# Designing a nanobody against an aminoacyl-tRNA hydrolase

A proline, set between a strand and a short helix near the N-terminus, is the landmark of this site on an aminoacyl-tRNA hydrolase from Actinomycetes. The binder is a nanobody of 115 residues. Every structure and binding outcome here is computed, and none is measured.

Target: MSDLVVNDRLVIPAAELAERFSRSSGPGGQGVNTTESRVELSFDLLRSPSVPDSLRQRMLERLDRRLVNGVVTVAASDSRTQLANREAARNRLAALLRDAAAPPPPRRRPTKPSRGAKERRLAAKKHRSEIKKGRRGQIE

Starting nanobody: EVQLVESGGGLVQAGESLRLSCAASGSIADALLAGWYRQPPGKQREGVAAINIDGGTSYAESVKGRFAISKANAKNTVYLQMNSLRPEDTAVYYCKVWKDGREYWGQGTQVTVSS

In silico complex, binder last:
């Protein structure tokens, strides 16, 4: 198992990743999946020494409901092979951590409203906030 | 480009210690991560220990309390102190450095622990 590259500033060492394998649940009866093709991949975000403290707090807040005792776990079972599900679980974990680690969007001031601002249904009520679009990942 | 050369491997008895060294051809002070990985006979390569740019360390459960990673930035060298060695620690040990978005590997050094 290799290190998990999250972004250019965060790489999770393989030693901090835990894989578990299980059989996929399926309709009961014989002939149902007897291989251990389901993959769970876990990372202890709360306690990882590889995550800078300044970044950790943001990631913990953004992942809050996906953590159990500070641990994020993803699962993959859509493929028939364990190998494909391992790759899928790794990609899901990396994407989840990358999104959680992303900086807030830069403040835009200029020149034109975004396309979404034009298409908003709130012509009547949100007249003040319409210009400050770009708030999807912002928290205050 | 960074070249990595491991040394310090060998044949030892169970319970003994070894210290592995990884000499880098360039600066490791700005490496995001440096680590040791091992490939036991007939098995896939696995992570053993890592040290990040801020000095934080991580260890595989099988080596916690027995192995210690460190680095000397002034010597461009990463170390792995391996205490209380067991036959299960027998493997080729590789050094890795992650720097400037790139991954660099050494050629490996053999560690053999006899009972």
């Amino acid at each position: 198992m290799s290190d998990l590259v999250v972004n250019d500033r965060l790489v999770i060492p393989a030693a901090e990743l835990a894989e578990r394998f299980s059989r996929s649940s399926g309709p009961g009866g014989q002939g149902v999946n007897t291989t251990e093709s389901r993959v769970e991949l876990s990372f202890d975000l709360l306690r990882s020494p590889s995550v800078p403290d300044s970044l950790r707090q943001r990631m913990l807040e953004r992942l809050d409901r996906r953590l159990v005792n500070g641990v994020v776990t993803v699962a993959a079972s859509d493929s028939r092979t364990q190998l494909a599900n391992r790759e899928a679980a790794r990609n899901r974990l990396a994407a989840l951590l990358r999104d959680a680690a992303a900086p807030p969007p830069p403040r835009r001031r200029p020149t034109k409203p975004s396309r979404g601002a034009k298409e908003r249904r709130l012509a009547a009520k949100k007249h003040r906030s319409e210009i400050k679009k770009g708030r999807r990942g912002q928290i205050e | 480009e960074v070249q990595l050369v491991e040394s310090g491997g060998g044949l030892v008895q169970a319970g003994e210690s070894l210290r592995l060294s990884c000499a880098a051809s360039g600066s490791i002070a700005d490496a995001l991560l440096a680590g040791w990985y091992r490939q036991p006979p007939g098995k896939q390569r696995e992570g053993v220990a890592a040290i990040n740019i801020d000095g934080g360390t991580s260890y595989a459960e099988s080596v916690k309390g027995r192995f210690a990673i460190s680095k000397a930035n002034a010597k461009n060298t990463v170390y792995l102190q391996m205490n209380s060695l067991r036959p299960e620690d027998t493997a080729v040990y590789y050094c890795k450095v992650w720097k400037d978005g790139r991954e660099y590997w050494g050629q490996g050094t053999q560690v053999t622990v006899s009972s």

Numbering runs sequentially along each chain and follows no antibody scheme. The landmark is target P13, against which binder L33 and A50 rest. Binder L32 lies on target R9 and V11, and binder W98 on target V5 and V11. Binder S58 hydrogen-bonds to target E16, and binder N52 to the backbone of target P49. Target D3 takes a hydrogen bond from binder Y37 and a salt bridge from binder K96, with the like charge of binder E103 nearby.

Each mutant carries a substitution in the nanobody and is compared with the working design, the best one so far.

Mutant 1. The L33->A mutant shows poorer predicted binding. Leucine at this CDR1 position rests against target P13, and with alanine the model finds no reliable placement for the binder. A methyl group is probably too short to cover the nonpolar proline ring. L33 stays.

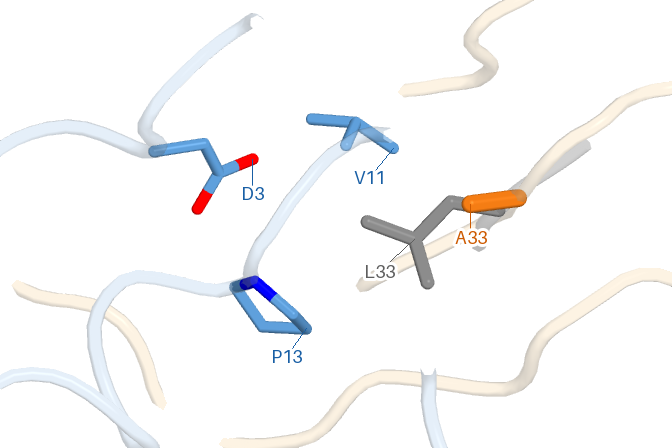
L33->A beside target D3, V11 and P13, with the old side chain in gray, the new one in orange and target residues in blue. Dashes in these pictures mark polar contacts in a single prediction; a bond that most other predictions lack is treated as absent in the text.

Mutant 2. Against the target, A50->L is predicted to perform far worse than the working design. A50, in CDR2, also touches target P13, and leucine leaves the binding mode uncertain. Alanine already reaches the ring, so a longer side chain may hold the two surfaces apart. A50 stays.

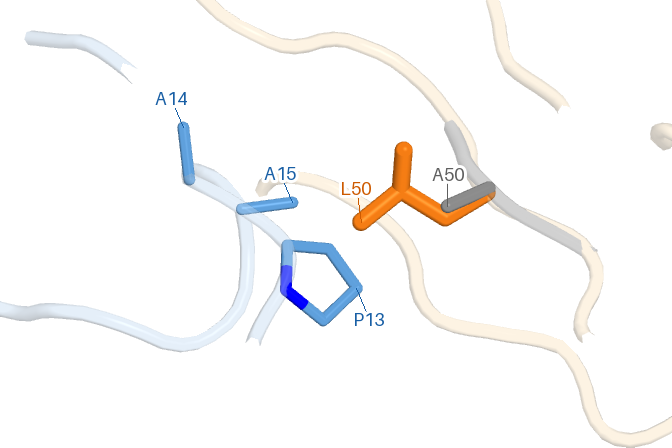
A50->L, laid onto the earlier design's pose, with target P13, A14 and A15.

Mutant 3. The binder carrying D54->Y is expected to outperform the working design. Aspartate at this CDR2 position makes no lasting contact, whereas tyrosine reaches target P52. Aromatic rings sit well against proline, and this added nonpolar contact is the likely source of the gain. Y54 enters the working design.

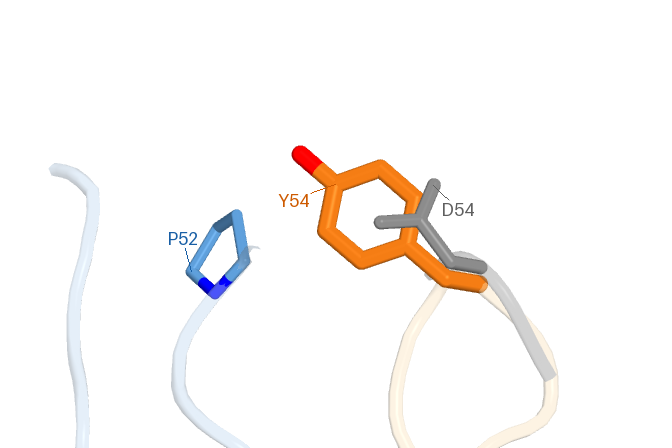
D54->Y with target P52.

Mutant 4. W98->Y, compared with the working design, is stronger in predicted binding. Both rings lie on target V5 and V11 from CDR3, so the visible changes are elsewhere. Binder Y54 gains a hydrogen bond to the backbone of target R9, and binder N52 shifts its backbone bond from target P49 to S50. The smaller ring may let the binder settle a little differently. The working design now carries D54->Y/W98->Y.

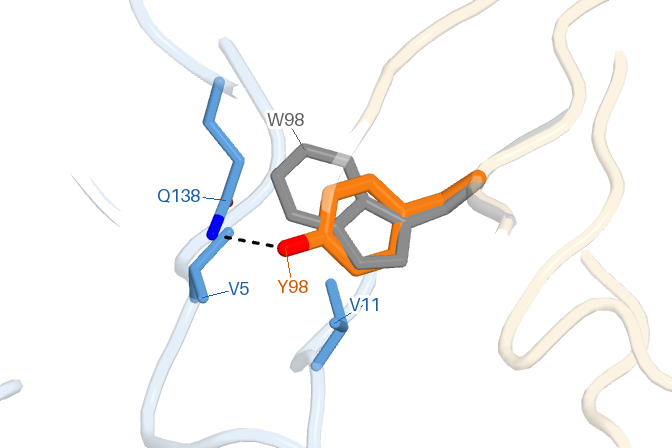
W98->Y with target V5, V11 and Q138, the old binder laid onto the new pose.

Mutant 5. The G56->H mutant shows essentially unchanged predicted binding. Glycine in CDR2 only grazes target P49, while histidine lies against it and hydrogen-bonds to its backbone. Meanwhile, the bond from binder Y54 to target R9 disappears. The new contacts bring no net benefit, and G56 stays.

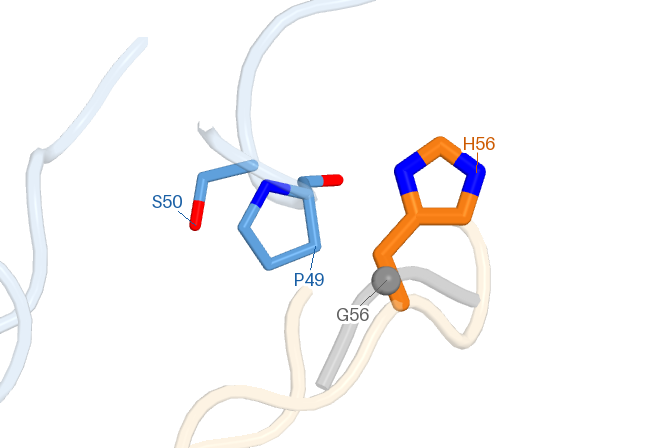
G56->H with target P49 and S50.

Mutant 6. Y54->V is predicted to perform far worse than the working design. Valine keeps neither the tyrosine's contact with target P52 nor its bond to the target R9 backbone. Binder L33 also loses its contact with target V11, and binder N52 returns to target P49. As aspartate also falls short here, the position seems to need reach, which nonpolar character alone cannot supply. Y54 stays.

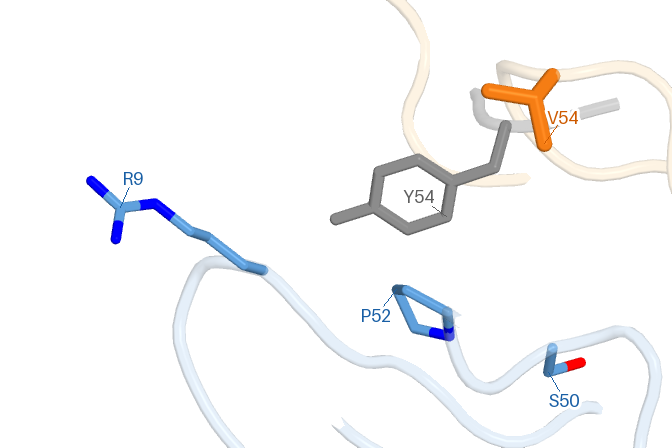
Y54->V with target R9, S50 and P52.

Mutant 7. With T57->D, the binder is expected to match the working design. Either residue at this CDR2 position just brushes target P49, so the new charge probably faces solvent. Binder N52 again switches from target S50 to P49, which suggests that its choice of backbone partner matters little. T57 stays.

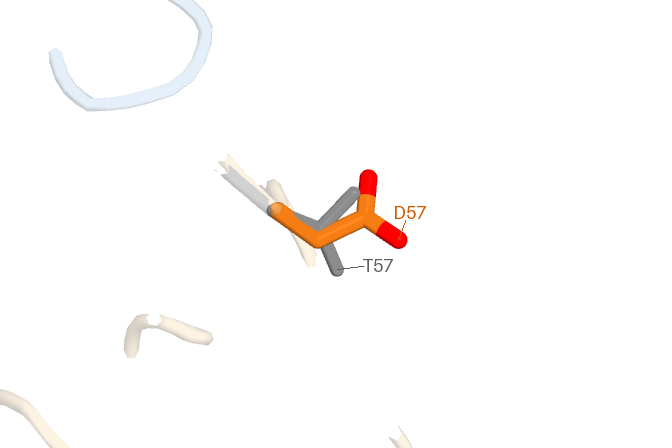
T57->D, with no target residue close enough to be drawn.

Mutant 8. S58->E comes out much weaker than the working design in the prediction. This CDR2 serine fits against target P13 and E16 and hydrogen-bonds to the latter. With glutamate, no convincing complex emerges. A longer side chain may crowd the spot, and it also replaces a hydrogen-bond donor with a negative charge beside an acidic residue. S58 stays.

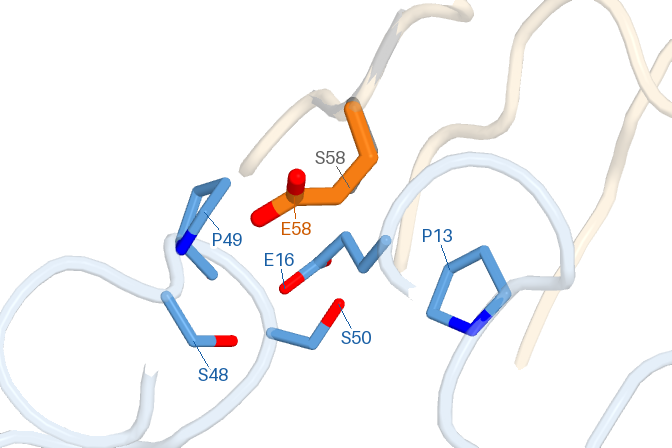
S58->E, laid onto the earlier design's pose, with target P13, E16, S48, P49 and S50.

Mutant 9. The Y98->F mutant shows poorer predicted binding. Phenylalanine covers target V5 and V11 just as tyrosine does, so the contacts do not explain the drop. The missing hydroxyl appears to matter, although no steady hydrogen bond from it to the target is seen. Y98 stays.

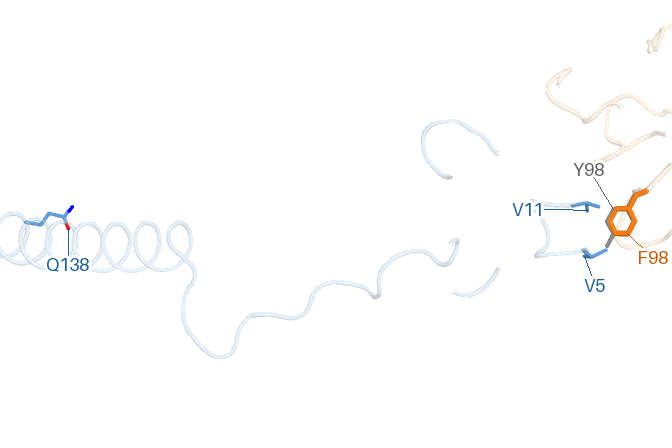
Y98->F with target V5, V11 and Q138.

Mutant 10. Y98->V is predicted to perform worse than the working design. Valine loses the ring's contacts with target V5 and V11, and binder L33 slips off target P13. A short side chain apparently cannot span the gap to the strand. Y98 stays, ahead of the larger, similar and smaller residues tried here.

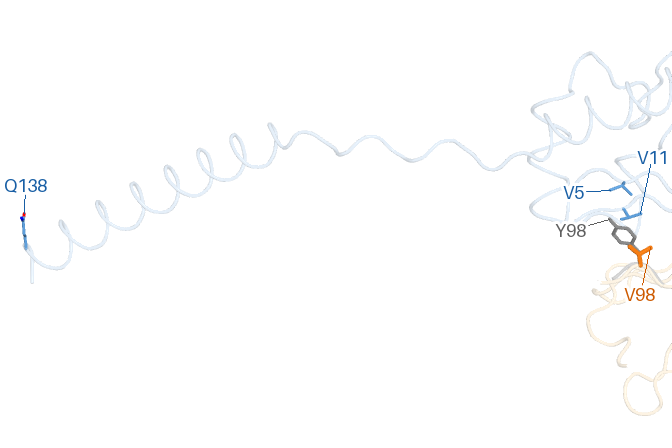
Y98->V with target V5, V11 and Q138.

Mutant 11. The binder carrying R102->K is expected to match the working design. Neither residue at this CDR3 position holds a contact with the target, and the positive charge is conserved, so little changes at the interface. R102 stays.

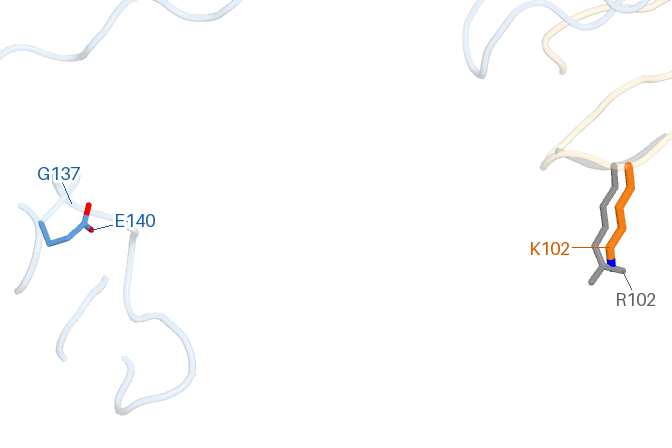
R102->K with target G137 and E140.

Mutant 12. R102->Q and the working design are about equivalent in predicted binding. Glutamine likewise stays clear of the target, and it removes the charge. Together with the lysine result, this suggests that the interface does not rely on a positive residue here. R102 stays.

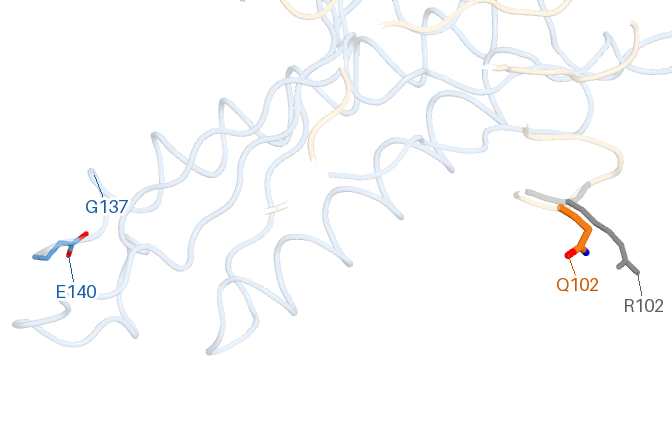
R102->Q with target G137 and E140.

Mutant 13. The S58->F mutant shows far poorer predicted binding. Phenylalanine still touches target P13 and E16 and extends to target P49, but it cannot make serine's hydrogen bond to E16. Since this neutral ring and glutamate both fare badly, repulsion cannot be the whole story at this position. Extra bulk and the lost donor are plausible shared causes. S58 stays.

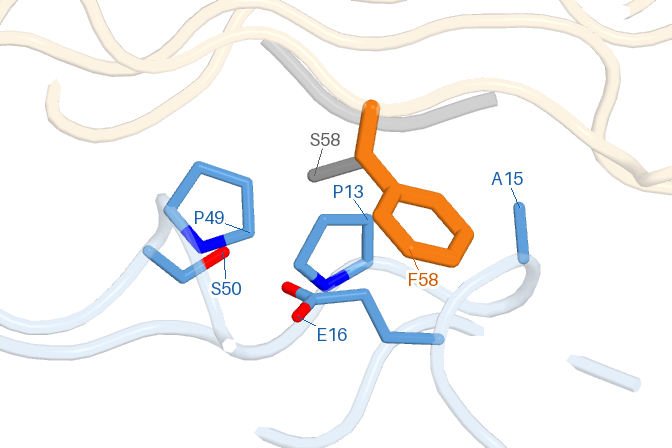
S58->F with target P13, A15, E16, P49 and S50.

Mutant 14. G56->N is predicted to perform on par with the working design. Like histidine, asparagine turns glycine's glancing touch into packing and a backbone hydrogen bond at target P49. This time binder Y54 keeps its bond, and there is still no gain. Such contacts may be worth little at an exposed edge, where water competes for them. G56 stays.

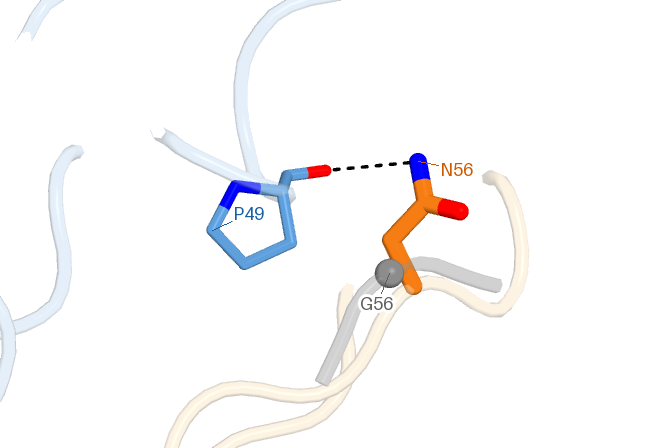
G56->N with target P49.

Mutant 15. With L33->K, the binder is expected to fall far behind the working design. Leucine by now touches target D3, V11 and P13, and with lysine the model cannot settle on a binding mode. Although D3 offers an opposite charge, the valine and proline probably make this a costly place to bury an ammonium group. L33 stays.

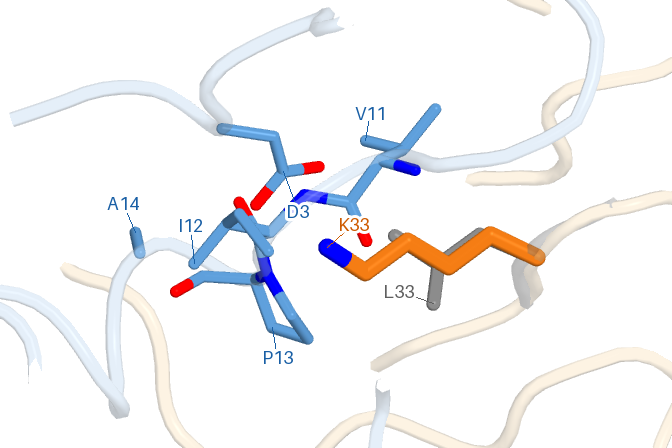
L33->K, laid onto the earlier design's pose, with target D3, V11, I12, P13 and A14.

Mutant 16. A50->I is much weaker than the working design in the prediction. Alanine's contact with target P13 gives way to an uncertain placement of the whole binder. Isoleucine and leucine branch differently yet fare alike, which points to size as the problem. A50 stays.

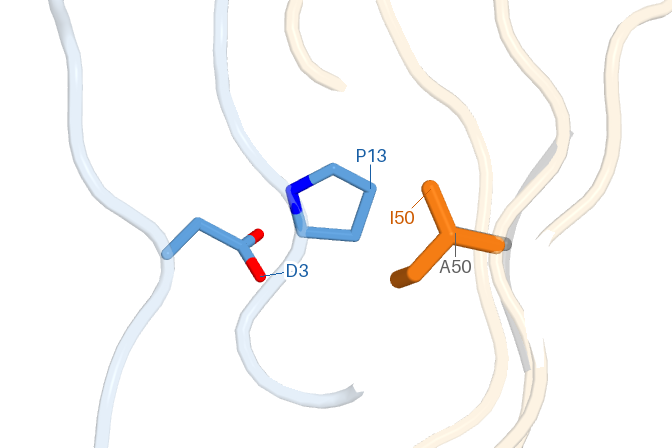
A50->I, laid onto the earlier design's pose, with target D3 and P13.

Mutant 17. The L32->Y mutant shows far poorer predicted binding. In CDR1, tyrosine keeps leucine's contacts with target R9, L10 and V11 and adds a hydrogen bond to the R9 backbone. However, binder Y54 loses its own bond to that backbone, binder L33 leaves target V11, and binder N52 moves from target S50 to P49. The changes at Y54 and N52 are each tolerated in other mutants, so the larger ring may do its harm by disturbing the fit along the strand. L32 stays.

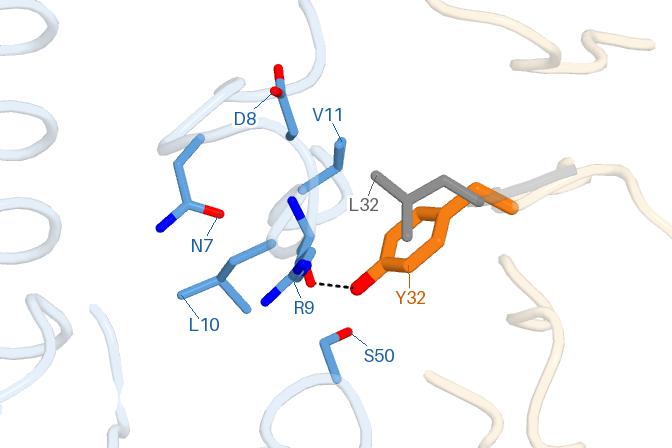
L32->Y with target N7, D8, R9, L10, V11 and S50.

The best design overall is mutant 4, carrying D54->Y/W98->Y. It is predicted to bind far better than the starting nanobody, and its interface is modelled with confidence.

Final nanobody: EVQLVESGGGLVQAGESLRLSCAASGSIADALLAGWYRQPPGKQREGVAAINIYGGTSYAESVKGRFAISKANAKNTVYLQMNSLRPEDTAVYYCKVYKDGREYWGQGTQVTVSS

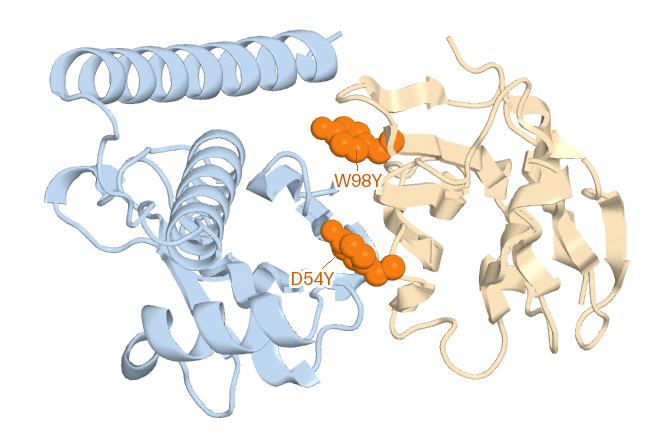
The final complex, with the target in pale blue, the binder in pale orange and the side chains that differ from the start as orange spheres.

For this target, the predictions favor a close fit over V5, V11 and P13. On the binder, that means leucines at 32 and 33, a small alanine at 50, and tyrosine at 98 in preference to tryptophan, phenylalanine or valine. They also favor tyrosine at 54, long enough to reach target P52 and the R9 backbone, and a small hydrogen-bond donor at 58, facing target E16. Binder Y37 and K96 pair with target D3, and binder N52 with the backbone of target S50, but these positions are untested.

The predictions argue against extra bulk at binder positions 32, 50 and 58, positive charge at 33, negative charge at 58, and short side chains at 33, 54 and 98. Positions 56, 57 and 102 tolerate the substitutions tried, with no predicted gain even where new contacts form.